# Varying a minibinder against a Bacteroidota EGF-like domain-containing protein

The target is an EGF-like domain-containing protein from Bacteroidota.

Target sequence: MMSRNLLVIPVTLLMLTLTNCGDRRSCDDVVCGNNQSCINGNCYCLDGYEGPECQSIAAQKYVGNYTVVANCFQGSYIGAPFDFILWDGAYPNRVTFGNFMNQGSVDAFIYTSPANEGNIIEFAVNRGSFQANVSGQYLNNTGAGDILLNVQYYFGSQYGECQLTYYKQ

Starting binder: MEIFQSPKFIKVYQLARELFDKIKDDPSGAKELKKYMDELHENAQNEEFKDKLIKKLEKIIKER

Co-folded model of the target and the binder:
């Protein structure tokens, strides 16, 4: 004979729901540390800052020399097998590719998620006959600082779709 | 495409990578290098300009 304690479950679930629904905090009495702002009573890193005390500049982890390996699903890779990324100190969430796909220096933006991680790279290039949309990510799980970029580009009438892996030296 | 793969363009870029290794932790140096890469791109078809930029970069690398 199966015993059923269903009445206990509904009461417990209702109690949890009530406590969750009624508890919203204001920022009026909240003092956040450097590079932080308050949202709904909690302190979060400002855009471009990361780490437990928001002390790390998201752009800086991207700085380095890279070997570039391309896999194109359409078209061909028109860039060099190497690049570098630098940070000019202007914005914590902006880096510069030294010679992106042989098109010269290109500014790229880093997005700090609500989880205080600057792991998303997104940018567009509009430069003469070259146009590109790029979305990418910092590859945390390698521990090497590698980057994966998904690129859709036009070069004149040529169209390409490539995945670029930036292997940090 | 061929312009950006020319021997002198590639040489400037290789020197820029070498300079980068010396300045990567210095934002003012990074601004300077960004300027050189922009100049290379703007002057990609100018052989005399690329020759001057090569000599400039070689001097900067030697002095740092």

All structures and effects here were computed rather than measured, each effect coming from a comparison of predicted interfaces.

## Variant 1

Together, Q14H, P27F, K31R and L33H were predicted to be very harmful relative to the template, meaning the best design so far, here the starting binder. Q14, in binder helix 1, had no steady contact. In helix 2, P27 had touched target W87, K31 target D88, and L33 target F84 and L86. The variant could not be placed reliably. A polar histidine against two hydrophobic residues is one suspect, but no substitution was isolated.

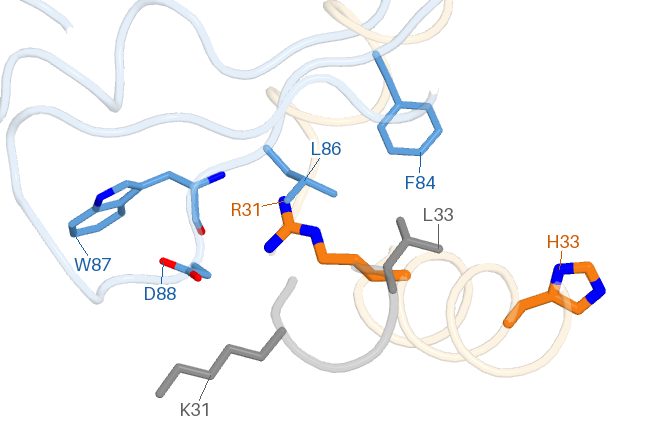
L33H and K31R laid onto the template's pose near target F84, L86, W87 and D88, with old side chains gray, new ones orange and target residues blue. In every panel, a dashed line is a polar contact in that particular model; some don't hold up in repeat predictions, and the text doesn't count them.

## Variant 2

M37K was also predicted to be very harmful. The helix 2 methionine had rested against F84, on a target strand, and with lysine there no dependable pose emerged. The two side chains are similar in length, so the likely cost was bringing a charged amine into a hydrophobic contact.

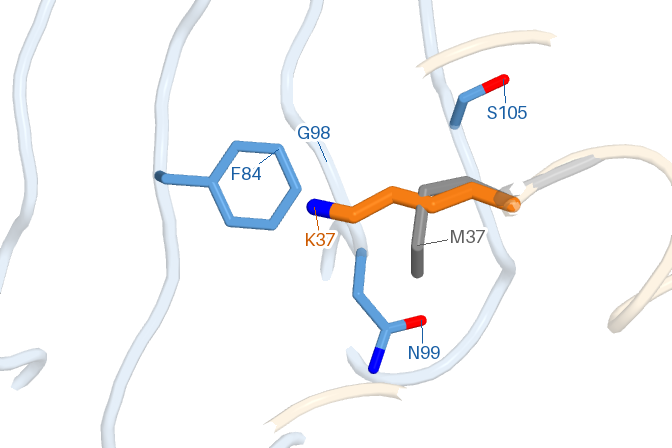
M37K laid onto the template's pose near target F84, G98, N99 and S105.

## Variant 3

The helix 2 substitutions A30Y, M37W, D38N and H41L were predicted to do great harm as a set. A30 had touched target L86, and M37 target F84. D38 had hydrogen-bonded to target S105, while H41 bonded to the backbone of target Q103 and lay against R127. The variant's placement was uncertain, so crowding by the two large rings could not be distinguished from altered hydrogen bonding.

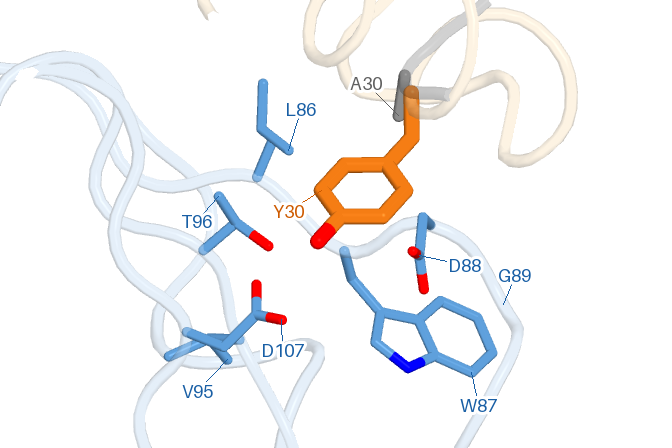
A30Y laid onto the template's pose near target L86, W87, D88, T96 and D107.

## Variant 4

R17M, in helix 1, was predicted to be harmless, and the template stayed unchanged. Arginine had hydrogen-bonded to target N65 and lain across F82 and F84. Methionine gave up the bond but kept both aromatic contacts, suggesting that arginine's hydrocarbon stem mattered more than its charged tip.

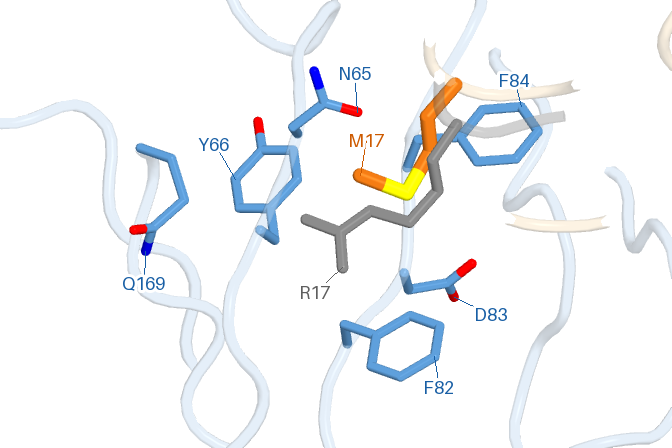
R17M near target N65, F82 and F84.

## Variant 5

R17Y was likewise predicted to be harmless, and was not carried forward. Tyrosine preserved the hydrogen bond to target N65 and the contacts with F82 and F84, while binder M1 and M37 lost touch with target I78 and F84, respectively. Position 17 apparently accepted quite different side chains able to cover the two rings.

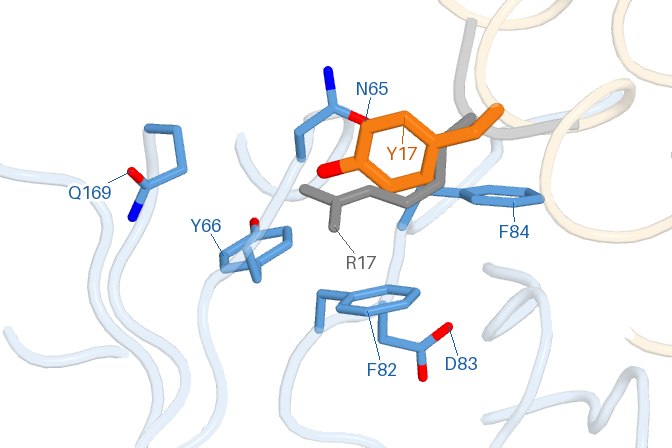
R17Y near target N65, F82 and F84.

## Variant 6

For K34N, the predicted effect was harmful. This helix 2 lysine had formed salt bridges with target D88 and D107 and touched T96, despite the like charge of target R94 nearby. The variant had no trustworthy pose, but a short, neutral asparagine could not have reproduced those bridges, which plausibly explains the loss.

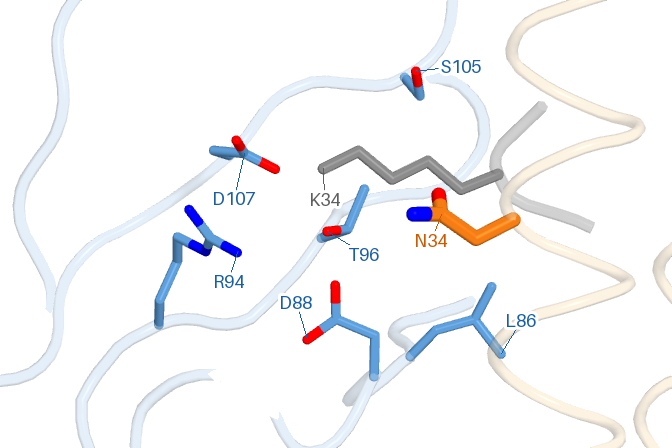
K34N near target D88, R94, T96 and D107.

## Variant 7

P27L was predicted to be very helpful and became the template. Proline, early in helix 2, had touched only W87 in a target loop, whereas leucine reached both W87 and D88. Elsewhere, binder E2 gained contacts with target S129 and F155, and binder K34 lost its salt bridge to target D88. The longer hydrophobic side chain probably covered the loop better, although removing proline may also have let the helix settle differently.

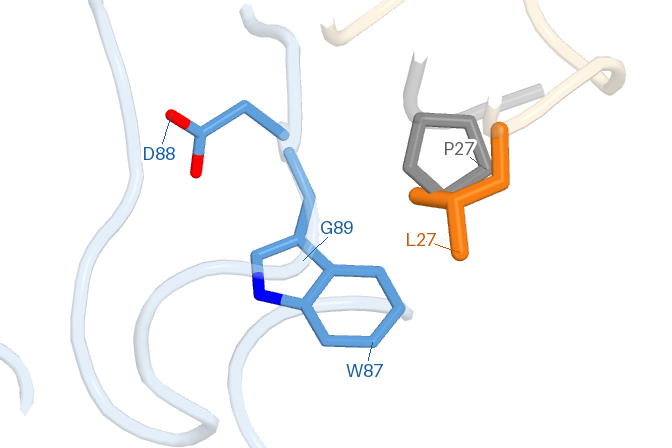
P27L near target W87, D88 and G89.

## Variant 8

The prediction for Y13F, in helix 1, was helpful, and it joined the template. Tyrosine had by then lain against target G98 and N99. Phenylalanine kept N99 and reached A80, F82 and F84, while binder F4 and F9 gained contact with target N102. Shedding the hydroxyl seems to have let the ring sit against the hydrophobic patch without a polar group to satisfy.

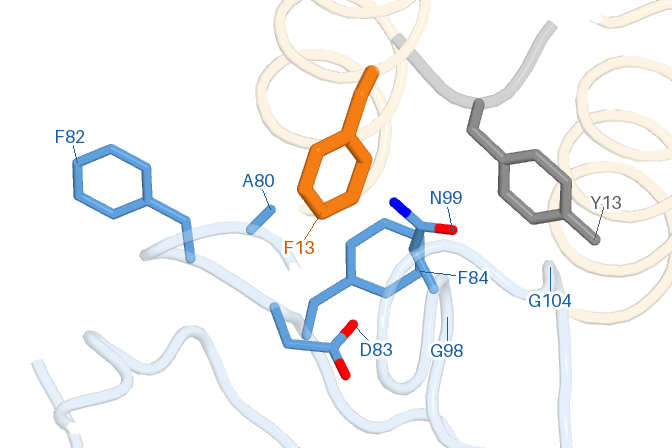
Y13F near target A80, F82, F84, G98 and N99.

## Variant 9

F4Y, in the binder's N-terminal loop, was predicted to be harmful. Phenylalanine had touched target N102 and F155; tyrosine kept N102 but exchanged F155 for Q103. Binder F13 also lost target A80, and binder K34 lost the D88 salt bridge, which the template had regained. The hydroxyl may have drawn the ring toward polar neighbors and shifted the binder.

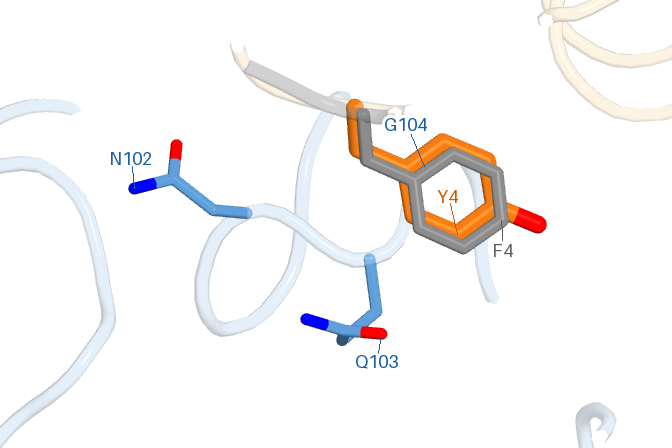
F4Y near target N102, Q103 and G104, with the old binder laid onto the new pose.

## Variant 10

D25E was predicted to be helpful and was carried forward. Neither aspartate nor glutamate, in the loop between the binder's helices, made steady contact with the target, so the contacts did not explain the gain.

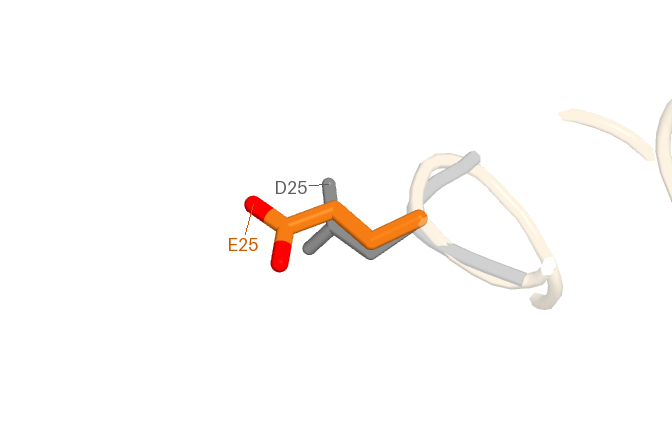
D25E, with no target residue close enough to be drawn.

## Variant 11

On the template containing E25, F4Y was predicted to be very harmful. The ring again left target F155 for Q103, and the F13 contact with target A80 and the K34 bridge to target D88 again disappeared. Binder D38 also lost a hydrogen bond to the backbone of target S105. The repetition suggested that the hydroxyl disturbed the fit well beyond its own loop.

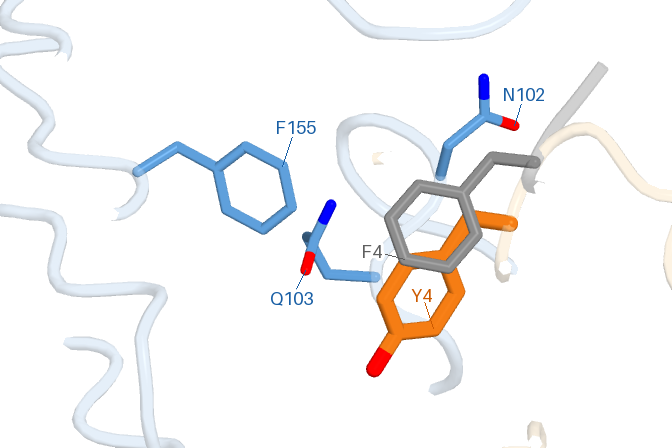
F4Y near target N102, Q103 and F155.

## Variant 12

Combining F4R, L27F, A30S and L33F was predicted to be very harmful. All four positions had made contacts: F4 with target N102 and F155, L27 with target W87, D88 and G89, A30 with target L86, and L33 with target F84 and L86. No reliable complex was obtained, leaving the effects of the new charge, hydroxyl and bulk unresolved.

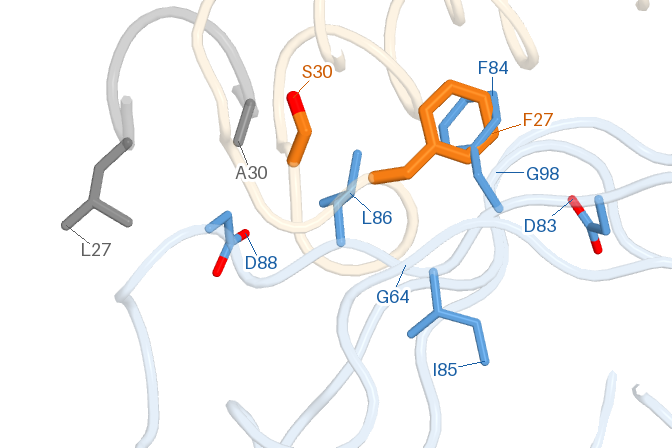
L27F and A30S laid onto the template's pose near target F84, I85, L86 and D88.

## Variant 13

Great harm was predicted for F20T. This helix 1 phenylalanine had spanned target V63, G64, N65, F84, I85 and L86, while threonine reached only G64, F84 and L86. Binder F4, F9 and F13 also changed partners. A small side chain bearing a hydroxyl probably suited this largely nonpolar surface poorly, though size and polarity changed together.

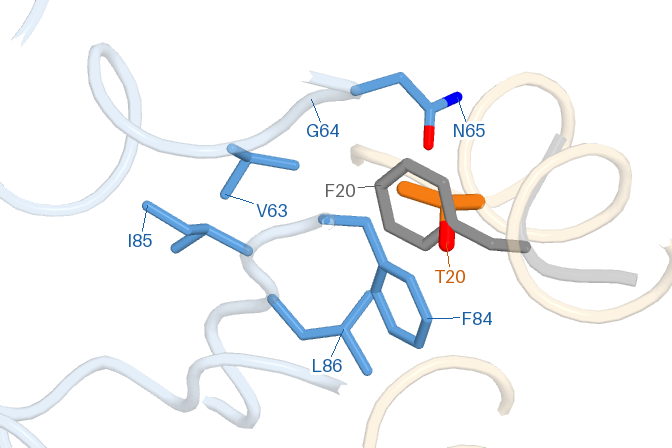
F20T near target V63, G64, N65, F84, I85 and L86.

## Variant 14

The reversion F13Y was predicted to be very harmful. Tyrosine kept target F82, F84 and N99, traded A80 for G98 and hydrogen-bonded to D83. Meanwhile, binder F4 lost target F155, and L27 lost target G89. The new bond apparently did not repay the cost of accommodating the hydroxyl, in agreement with variant 8.

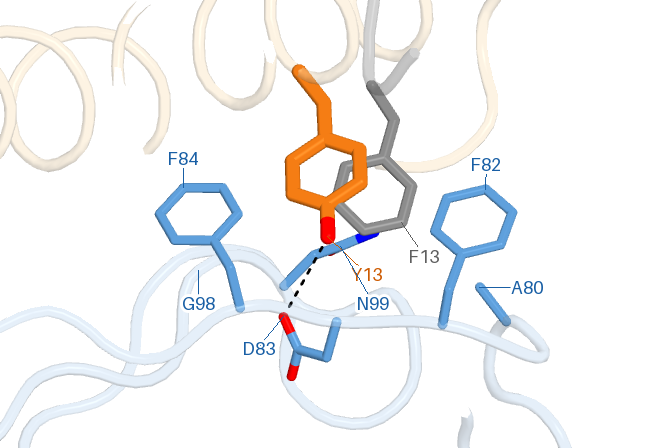
F13Y near target A80, F82, D83, F84, G98 and N99.

## Variant 15

With A30R, the predicted effect was very harmful. Alanine had sat against target L86, but arginine merely grazed V63, L86 and W87, and neighboring binder L27 lost target W87. The long, charged side chain probably did not fit where helix 2 approached the target loop.

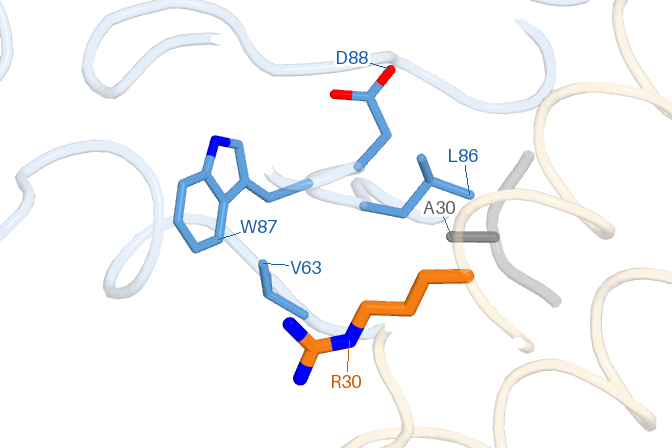
A30R near target V63, L86, W87 and D88.

## Variant 16

K24Y, in the loop between the helices, was predicted to be very harmful. Lysine had only brushed target V63, whereas tyrosine lay against V63 and L86 and hydrogen-bonded to the W87 backbone. However, binder F4, F9 and F13 lost target F155, N102 and A80, respectively. The local gains may have come with a less favorable overall seating.

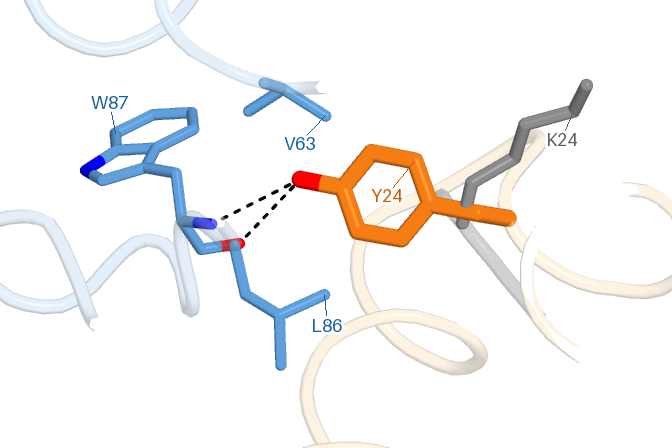
K24Y near target V63, L86 and W87.

## Variant 17

F13Y, F20L, D21E and L33I were jointly predicted to be very harmful. Y13 lost target A80 and F82, and L20 retained only target G64 and F84. The other two changes preserved their contacts, E21 bonding to target N65 and I33 touching F84 and L86. Since F13Y had been very harmful alone, it could have sufficed, and the others could not be judged.

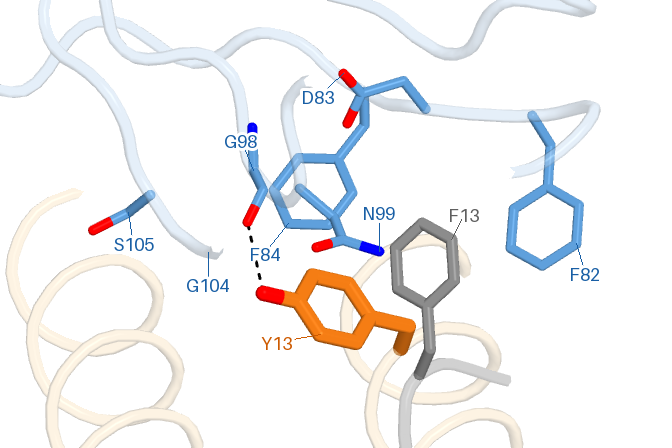
F13Y near target F82, D83, F84, G98 and N99.

## Variant 18

The set A16V, R17I, D21L and D38G was predicted to do great harm. In helix 1, V16 touched target F84 more firmly than alanine had, and I17 kept F82 and F84, but L21 lost the hydrogen bond to target N65. In helix 2, G38 gave up hydrogen bonds to target S105 and a salt bridge to R127. These polar losses were plausible causes, as was glycine's tendency to loosen a helix, but none was tested alone.

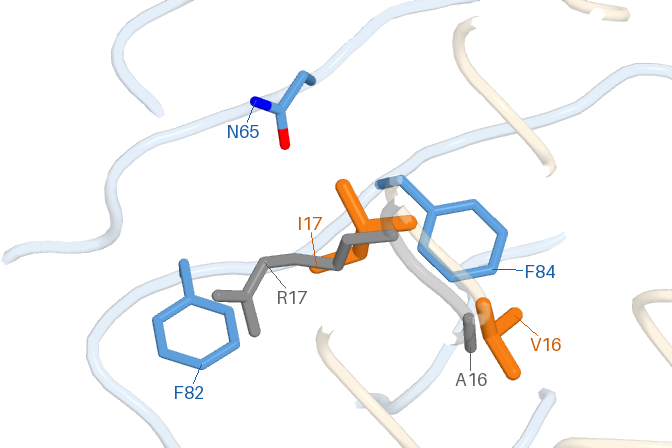
R17I and A16V near target N65, F82 and F84.

## Variant 19

Together, Q5E, F20V, A30N and H41N were predicted to be helpful, and all were kept. In the N-terminal loop, E5 hydrogen-bonded to target N102, where glutamine had made no steady contact. V20 covered less than phenylalanine, retaining target G64, N65 and F84. N30 kept target L86 and added a hydrogen bond to the W87 backbone. N41 left target Q103 and R127 for G104 and S105, bonding to both the side chain and backbone of S105.

The new hydrogen bonds may have offset the smaller residue at position 20, but no single substitution could be credited. Binder F4 lost target F155 and F13 lost A80 here too, so neither contact was indispensable.

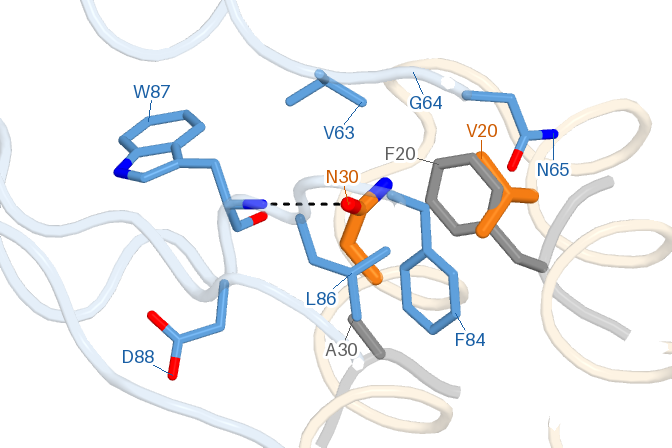
F20V and A30N near target G64, N65, F84, L86 and W87.

## The resulting design

Variant 19 was the best overall, predicted to be far better than the start and to form a confidently modelled interface. It carried Q5E, Y13F, F20V, D25E, P27L, A30N and H41N.

Final binder: MEIFESPKFIKVFQLARELVDKIKEDLSGNKELKKYMDELNENAQNEEFKDKLIKKLEKIIKER

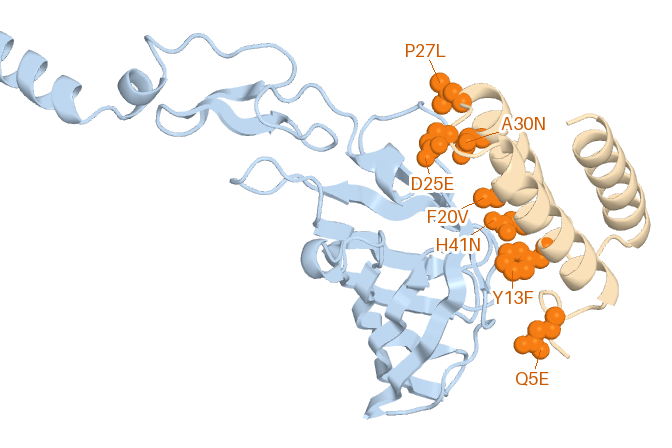
The final complex, with the target pale blue, the binder pale orange and side chains that differ from the start as orange spheres.

## What the target wants from a binder

The predictions favored nonpolar cover for target F82, F84 and L86, supplied by binder positions 13, 16, 17, 20, 33 and 37. Phenylalanine was preferred to tyrosine at 13, while 17 accepted arginine, methionine or tyrosine. Position 20 carried phenylalanine or, alongside other changes, valine. Leucine at 27, against target W87 and D88, gave the largest single step forward.

Around this patch, the predictions favored lysine at 34 near target D88 and D107. The best design also hydrogen-bonded through E5 to target N102, D21 to N65, N30 to the W87 backbone, and D38 and N41 to S105, though none of these bonds was tested alone. Glutamate at 25 helped without steady target contact.

The predictions disfavored tyrosine at 4, 13 and 24, threonine at 20, arginine at 30, asparagine at 34 and lysine at 37. Extra local contacts did not by themselves make a better design.